The surface covered here belongs to a bacterial cyclase: an exposed strand near the start of the chain, and a neighboring helical stretch that mixes nonpolar side chains with arginines. The 68-residue minibinder lays its own strand alongside the target's and sets two helices against the helical stretch.

Target: MTVAFRVVTEIAAPVERVFALSLDIGAHERSMADTDERAVAGTTTGTIGLGESVTWRARHFGVVWSMTSRITAMEAPGRFVDEQVRGPFAQFRHEHRFEPSVVGTRMVDEIVFRAPLGPLGWLAERIALARYLPRLIAARNAALRDELERGDPPPRRGDGRRHDRDDRDDGQRAASSPSAS

Starting binder: QKPPRGGIKIEIIDPDGLFDDEEKRIVDRIAELWNEVNANPDDPEYVAELDRQADEAVVELLRKHAAR

In silico complex, binder last:
Amino acid sequence: MTVAFRVVTEIAAPVERVFALSLDIGAHERSMADTDERAVAGTTTGTIGLGESVTWRARHFGVVWSMTSRITAMEAPGRFVDEQVRGPFAQFRHEHRFEPSVVGTRMVDEIVFRAPLGPLGWLAERIALARYLPRLIAARNAALRDELERGDPPPRRGDGRRHDRDDRDDGQRAASSPSAS
Amino acid sequence: QKPPRGGIKIEIIDPDGLFDDEEKRIVDRIAELWNEVNANPDDPEYVAELDRQADEAVVELLRKHAAR
């Protein structure tokens, strides 16, 4: 028995930028900062690509959780899917879609999940649906939107490209993955 | 100052057609309460009341489902 929800987010940034940031491991960590989420195995920096996996470790309700996700589909810049391959769910699938919109990008996140087996699994699905997962994704999306909208081109003075978070690179976007912009 | 959460909308989806009309109304109300919370992060007493209403709606959904 499958439970699903959708979060729709309007972002004042181009589709290509929203898509690229959504695949950036550091951006995901920043967007989930309240849970202390960290990439601890797999693709742990830069941009994650099709067929790659990442293991996330986070604190929820005072307990440390781990979840390994894999990118199982990608059609840049409009879509990608990540799925749990190991973690607390029986199934977890997250489809990301990115469409042009009047404000910039309409980002659609569809999540389908099943809790572990048994009658308590059924109850846990309803509680997670009602209390936690949709609001967690909405909070992540708000943080990504804030970051993307701060990155809009500055007033007509400069290029706005500064490398505050890396001082070791000399020509590359701060450890950006080769597979992303 | 916390900005409003306008432009973020949560919707519960029933791709397998598991919810009858009454259950659908309950799940739609839950999503509506979440969207109101998202729009009002600066009012902790209002958020707590909306969370309480969402909890009651989840309980109502569980009772209805168990009675089938």
């Amino acid at each position: 028995m499958t439970v699903a929800f959708r979060v729709v987010t309007e972002i004042a940034a181009p589709v290509e930028r929203v898509f690229a940031l959504s695949l950036d491991i550091g951006a995901h960590e920043r967007s989930m900062a309240d849970t202390d989420e960290r990439a601890v195995a797999g693709t742990t920096t830069g941009t994650i690509g099709l067929g790659e996996s990442v293991t996330w470790r986070a604190r929820h309700f005072g307990v440390v959780w781990s979840m390994t996700s894999r990118i199982t589909a990608m059609e840049a810049p409009g879509r990608f899917v990540d799925e749990q391959v190991r973690g607390p769910f029986a199934q977890f699938r997250h489809e990301h879609r990115f469409e042009p919109s009047v404000v910039g990008t309409r980002m659609v996140d569809e999540i389908v999940f099943r809790a572990p087996l048994g009658p308590l699994g059924w109850l846990a699905e309803r509680i997670a649906l009602a209390r936690y997962l949709p609001r967690l994704i909405a909070a992540r999306n708000a943080a990504l939107r804030d970051e993307l909208e701060r990155g809009d081109p500055p007033p007509r003075r400069g290029d706005g490209r500064r490398h505050d978070r890396d001082d070791r690179d000399d020509g590359q976007r701060a450890a950006s993955s080769p597979s992303a912009s | 100052q916390k900005p409003p959460r306008g432009g973020i909308k949560i919707e519960i989806i029933d791709p397998d057609g598991l919810f009858d009309d009454e259950e659908k109304r309950i799940v739609d109300r839950i999503a509506e309460l979440w969207n109101e919370v998202n729009a009002n992060p600066d009012d902790p007493e209002y958020v707590a009341e909306l969370d309480r209403q969402a909890d009651e709606a989840v309980v109502e959904l569980l009772r209805k489902h168990a009675a089938r």

All structures and effects on binding here are computed from models of the interface, not measured. Mutations always refer to the binder, and each design is compared with the baseline, the best design so far.

## Design 1: the first helix

What does W34F do to the starting binder?

Prediction: It is computed to be about neutral, so the baseline stays. Binder Trp34 hydrogen-bonds to the backbone of target Ala130 and packs against Ala130, Pro134 and Arg135. Phenylalanine cannot make that bond, but rests against Arg131, Pro134 and Arg135. Aromatic packing may be enough here.

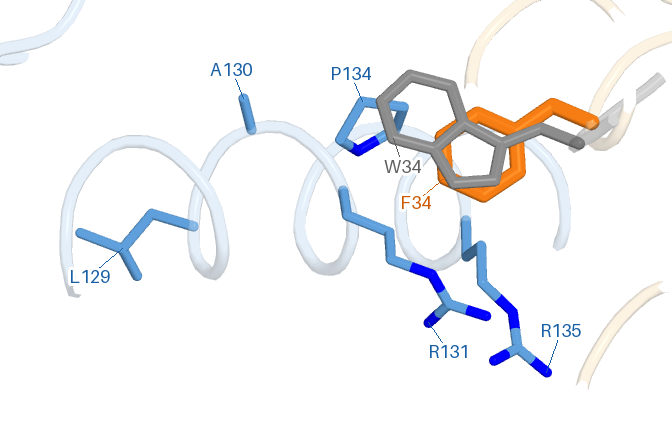
W34F beside target Ala130, Arg131, Pro134 and Arg135, with the old side chain gray, the new one orange and target residues blue. These views use one predicted model apiece and draw its polar contacts as dashes; the discussion ignores those that don't recur across predictions.

## Design 2: strand and helix

How does K9E+I13L+N38L fare?

Prediction: The combination is computed to be favorable and becomes the baseline. Binder strand positions 9 and 13 keep their backbone hydrogen bonds to target Val8 and Ala4. In the first helix, Asn38 only grazed target Ala138, whereas Leu38 packs against it. That nonpolar contact could help, though no mutation is tested separately.

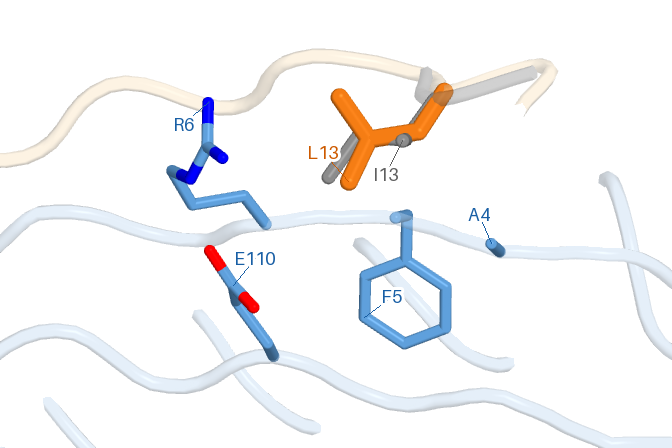
I13L beside target Ala4, Phe5 and Arg6.

## Design 3: facing Arg131

What follows from D55W, in the second helix?

Prediction: The swap is computed to be unfavorable and is dropped. Binder Asp55 forms a salt bridge with target Arg131. Tryptophan merely lies against that arginine, and binder Val58 loses contact with it. Packing seems a poor substitute for the charge pair.

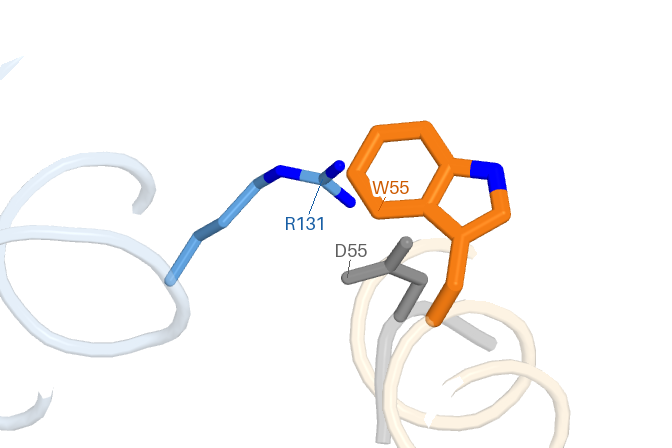
D55W beside target Arg131.

## Design 4: a ring on the strand

How does the interface respond to L13Y?

Prediction: This design is computed to be strongly unfavorable, and Leu13 stays. Tyrosine keeps leucine's backbone bond to target Ala4 and its packing on Ala4, Phe5 and Arg6. Elsewhere, binder Ile10 loses target Val7, and Val58 loses target Arg131. The larger ring may shift the binder, but the contacts hardly explain so large an effect.

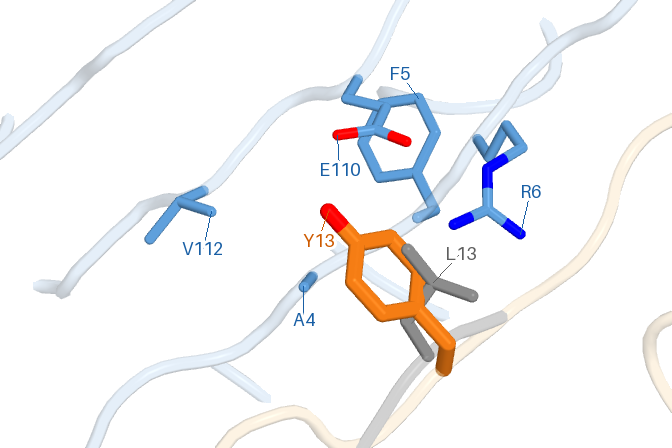
L13Y beside target Ala4, Phe5 and Arg6.

## Design 5: loop and second helix

What about G7F+D55N+L62V?

Prediction: Together they are computed to be highly unfavorable, and none is kept. Binder Phe7 retains glycine's backbone bond to target Glu10 and adds packing there, but its neighbors Gly6 and Ile8 lose target Arg145. Asn55 reduces the Arg131 salt bridge to a hydrogen bond. Leu62 packed against target Leu123 and Ile127, while the shorter valine just brushes Ile127. Any of these losses could contribute.

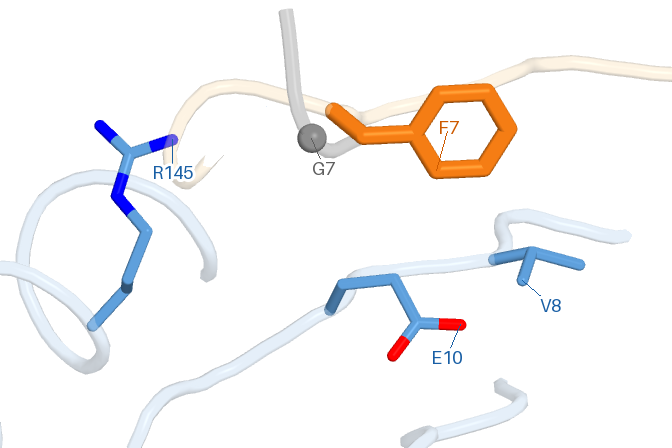
G7F beside target Val8, Glu10 and Arg145.

## Design 6: facing Arg135

Does D51E, one extra methylene in the second helix, matter?

Prediction: The mutation is computed to be favorable and joins the baseline. Both acids form a salt bridge with target Arg135, and the binder actually loses packing on target Val7 and Thr2. The contacts leave the gain unexplained, though glutamate's reach may allow a more comfortable bridge.

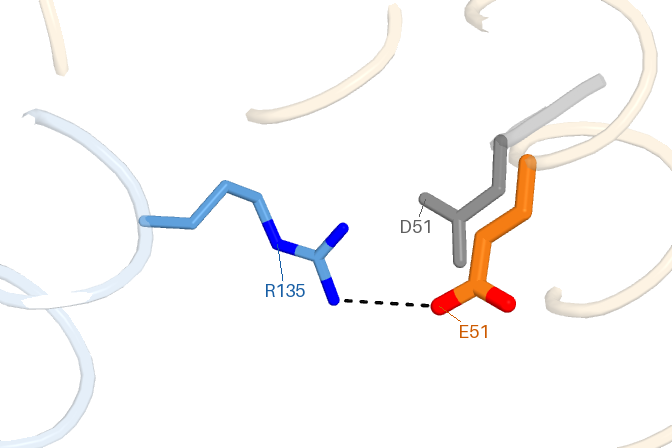
D51E beside target Arg135.

## Design 7: strand and second helix

Where does E9L+I12W+D55Q lead?

Prediction: The set is computed to be strongly unfavorable and is discarded. The model cannot place this binder reliably, so its new contacts are unknown. In the baseline, Glu9 pairs with the backbone of target Val8, Ile12 packs against Leu129, and Asp55 bridges to Arg131. Crowding by tryptophan and loss of the charge at 55 are both plausible causes.

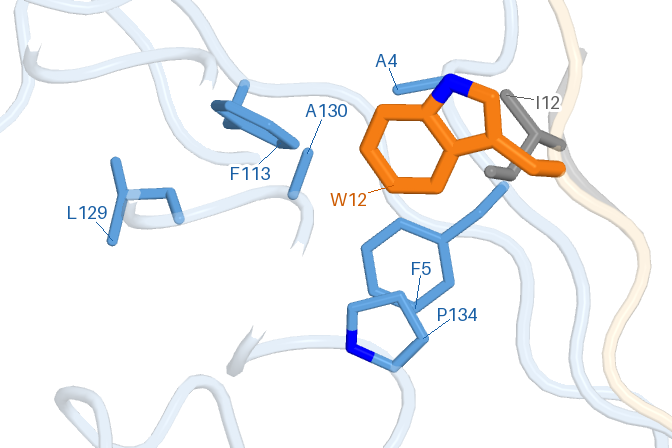
I12W with target Phe5, Leu129, Ala130 and Pro134.

## Design 8: a small side chain

What is the effect of A54V?

Prediction: Valine is computed to be favorable and is carried forward. Binder Ala54, in the second helix, has no consistent target contact, while Val54 lightly touches Ala130 and Arg131. It may fill a little spare room, although the contact is slight.

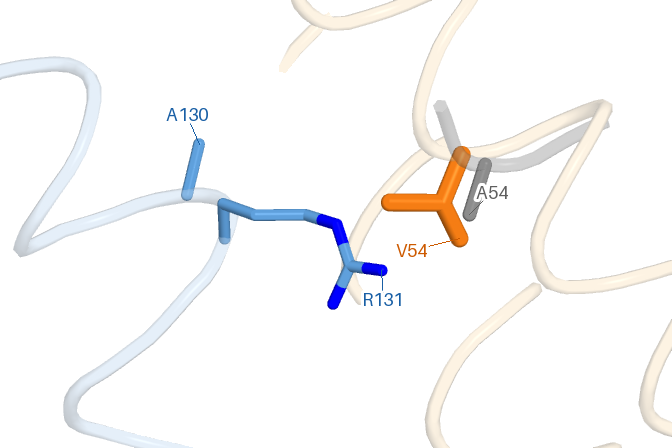
A54V beside target Ala130 and Arg131.

## Design 9: arginine and methionines

How does E9R+I30M+E51M compare?

Prediction: This trio is computed to be very unfavorable, leaving the baseline unchanged. Binder Arg9 keeps the backbone bond to target Val8, and Met30, in the first helix, packs on Ala130 as isoleucine did. Met51 gives up the Arg135 salt bridge and only skims Arg131 and Arg135, while Leu62 loses target Arg126. The missing bridge is a likely contributor, though added positive charge may also suit this arginine-rich target poorly.

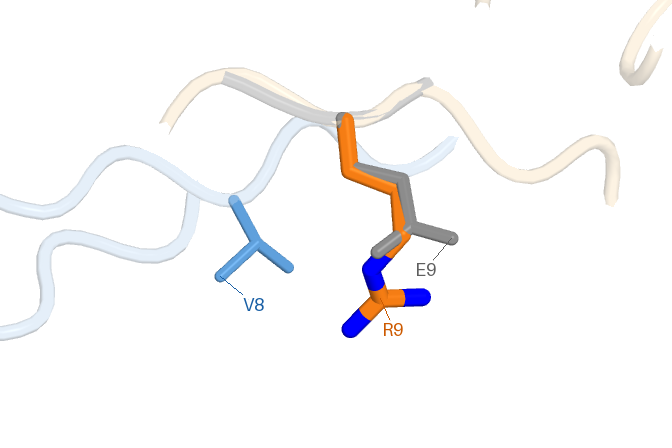
E9R beside target Val8.

## Design 10: the loop after the strand

What does D16E change?

Prediction: Its effect is computed to be roughly neutral, and Asp16 remains. Either acid packs against target Met1 and hydrogen-bonds to Thr2, including its backbone. Glutamate adds packing on Thr2, apparently to little effect.

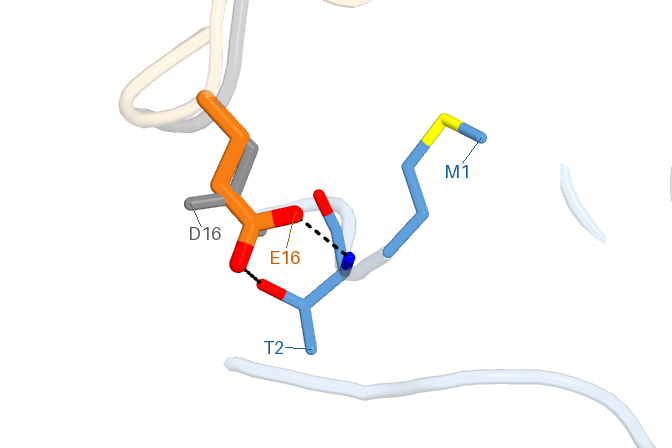
D16E beside target Met1 and Thr2.

## Design 11: a nonpolar patch

How does L62F sit in the second helix?

Prediction: Phenylalanine is computed to be unfavorable, so leucine stays. Binder Leu62 packs against target Trp122, Leu123 and Arg126. The ring keeps these partners and adds Ile127, but binder Leu61 loses Arg126. Shape may matter more here than reaching extra residues.

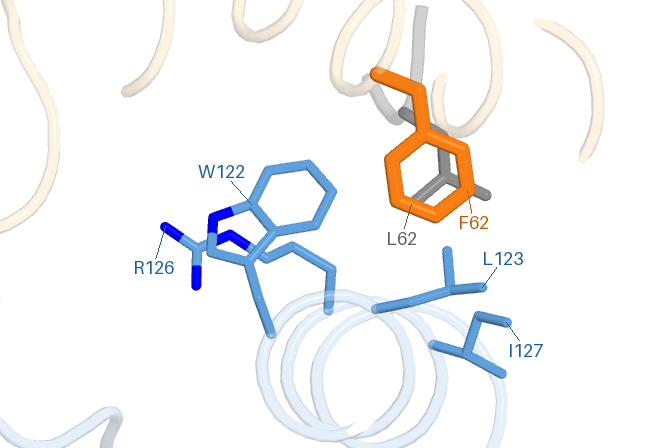
L62F beside target Trp122, Leu123, Arg126 and Ile127.

## Design 12: strand, loop and helix

What comes of E11L+L18Y+D55E?

Prediction: The result is computed to be strongly unfavorable and is set aside. No dependable binding arrangement emerges. In the baseline, binder Glu11 makes both backbone and salt-bridge contacts with target Arg6, Leu18 packs on Met1, and Asp55 pairs with Arg131. Leucine at 11 cannot form a salt bridge, while Glu55 keeps its charge but changes its reach. Their effects cannot be separated from that of the bulkier Tyr18.

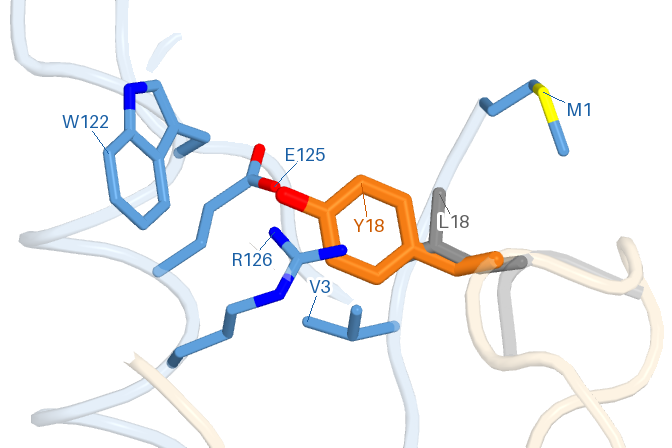
L18Y, laid onto the baseline's pose, with target Met1, Val3, Trp122 and Arg126.

## Design 13: both helices

What happens with V37I+R63L+H65E?

Prediction: These mutations are computed to be favorable as a group and enter the baseline. Binder Val37 grazed target Arg135, but Ile37 has no consistent target contact, nor does either residue at 63. Glu65 keeps histidine's packing on target Trp122 and Arg126 and turns a hydrogen bond with Arg126 into a salt bridge. That is an appealing explanation, but H65E is not tested alone.

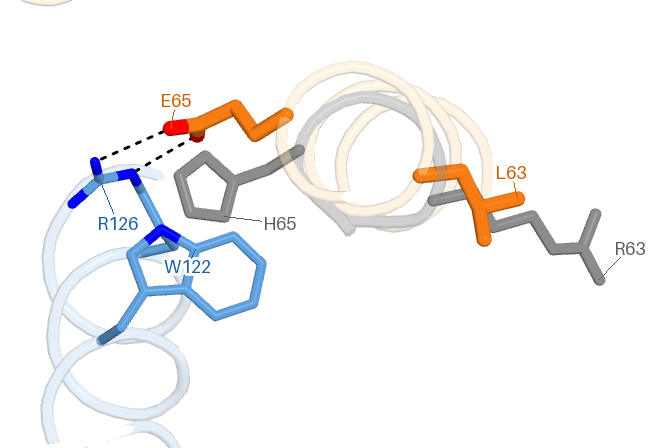
H65E and R63L, with target Trp122 and Arg126.

## Design 14: aliphatic replacements

How does I8V+D55L+E65V perform?

Prediction: It is computed to be highly unfavorable and is not adopted. The model finds no trustworthy placement. Baseline Ile8, on the binder's strand, packs against target Thr9, Ala138, Ala142 and Arg145, and valine offers less to fill that space. Leu55 and Val65 cannot form the salt bridges to Arg131 and Arg126. These costs may compound.

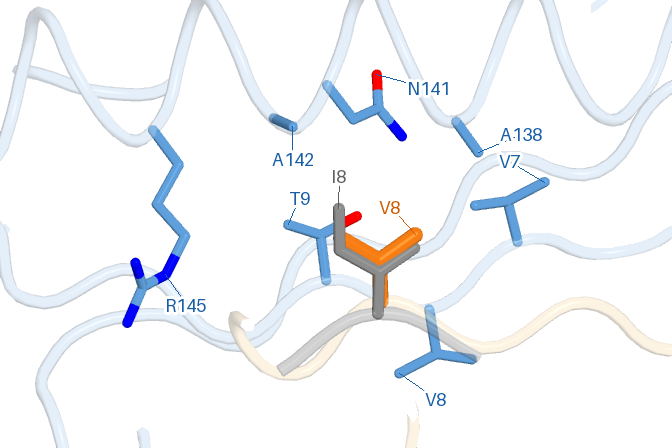
I8V with target Thr9, Ala138, Ala142 and Arg145.

## Design 15: two phenylalanines and a leucine

What does W34F+L62F+K64L bring?

Prediction: The combination is computed to be strongly unfavorable, and the baseline holds. Binder Phe34 loses the hydrogen bond to target Ala130 and packs on Ala130, Pro134 and Arg135 instead of Arg131 and Arg135. Phe62 keeps Trp122 and Leu123 but loses Arg126, and Asp16 loses a hydrogen bond to target Thr2. Neither residue at 64 contacts the target consistently. L62F was unfavorable alone and probably contributes, but may not explain the whole drop.

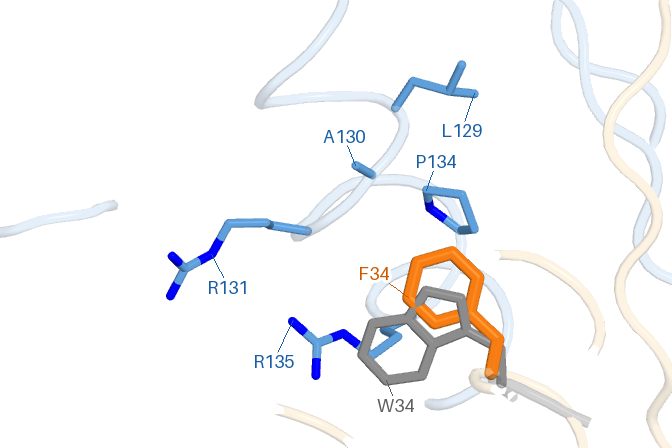
W34F beside target Ala130, Arg131, Pro134 and Arg135.

## What this target wants

The best overall is design 13, carrying K9E+I13L+V37I+N38L+D51E+A54V+R63L+H65E. It is computed to be far more favorable than the start, with a confidently modelled interface.

Final binder: QKPPRGGIEIEILDPDGLFDDEEKRIVDRIAELWNEILANPDDPEYVAELERQVDEAVVELLLKEAAR

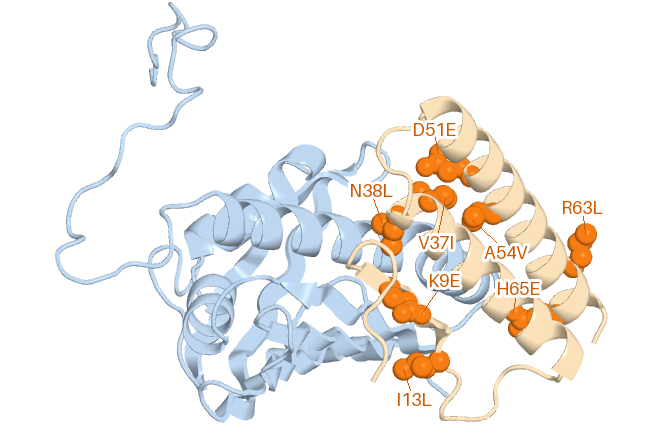
The final complex, with the target pale blue, the binder pale orange and side chains that differ from the start as orange spheres.

The predictions favor a binder whose residues 7, 9, 11 and 13 pair through their backbone with target Glu10, Val8, Arg6 and Ala4. Aliphatic side chains pack around this pairing: Ile8 and Leu38 at target Ala138, Ile10 at Pro134, Ile12 at Leu129, and Leu13 over Ala4 to Arg6. Along the helices, the models favor valine at 54, leucine at 62 against target Trp122 and Leu123, and an aromatic at 34.

They also favor acids facing the target's arginines: binder Glu11 to Arg6, Glu51 to Arg135, Asp55 to Arg131 and Glu65 to Arg126. Support is most direct at 51 and 55, the two changed singly. By these predictions, the things to avoid are removing those charges and introducing large rings at 13, 55 or 62.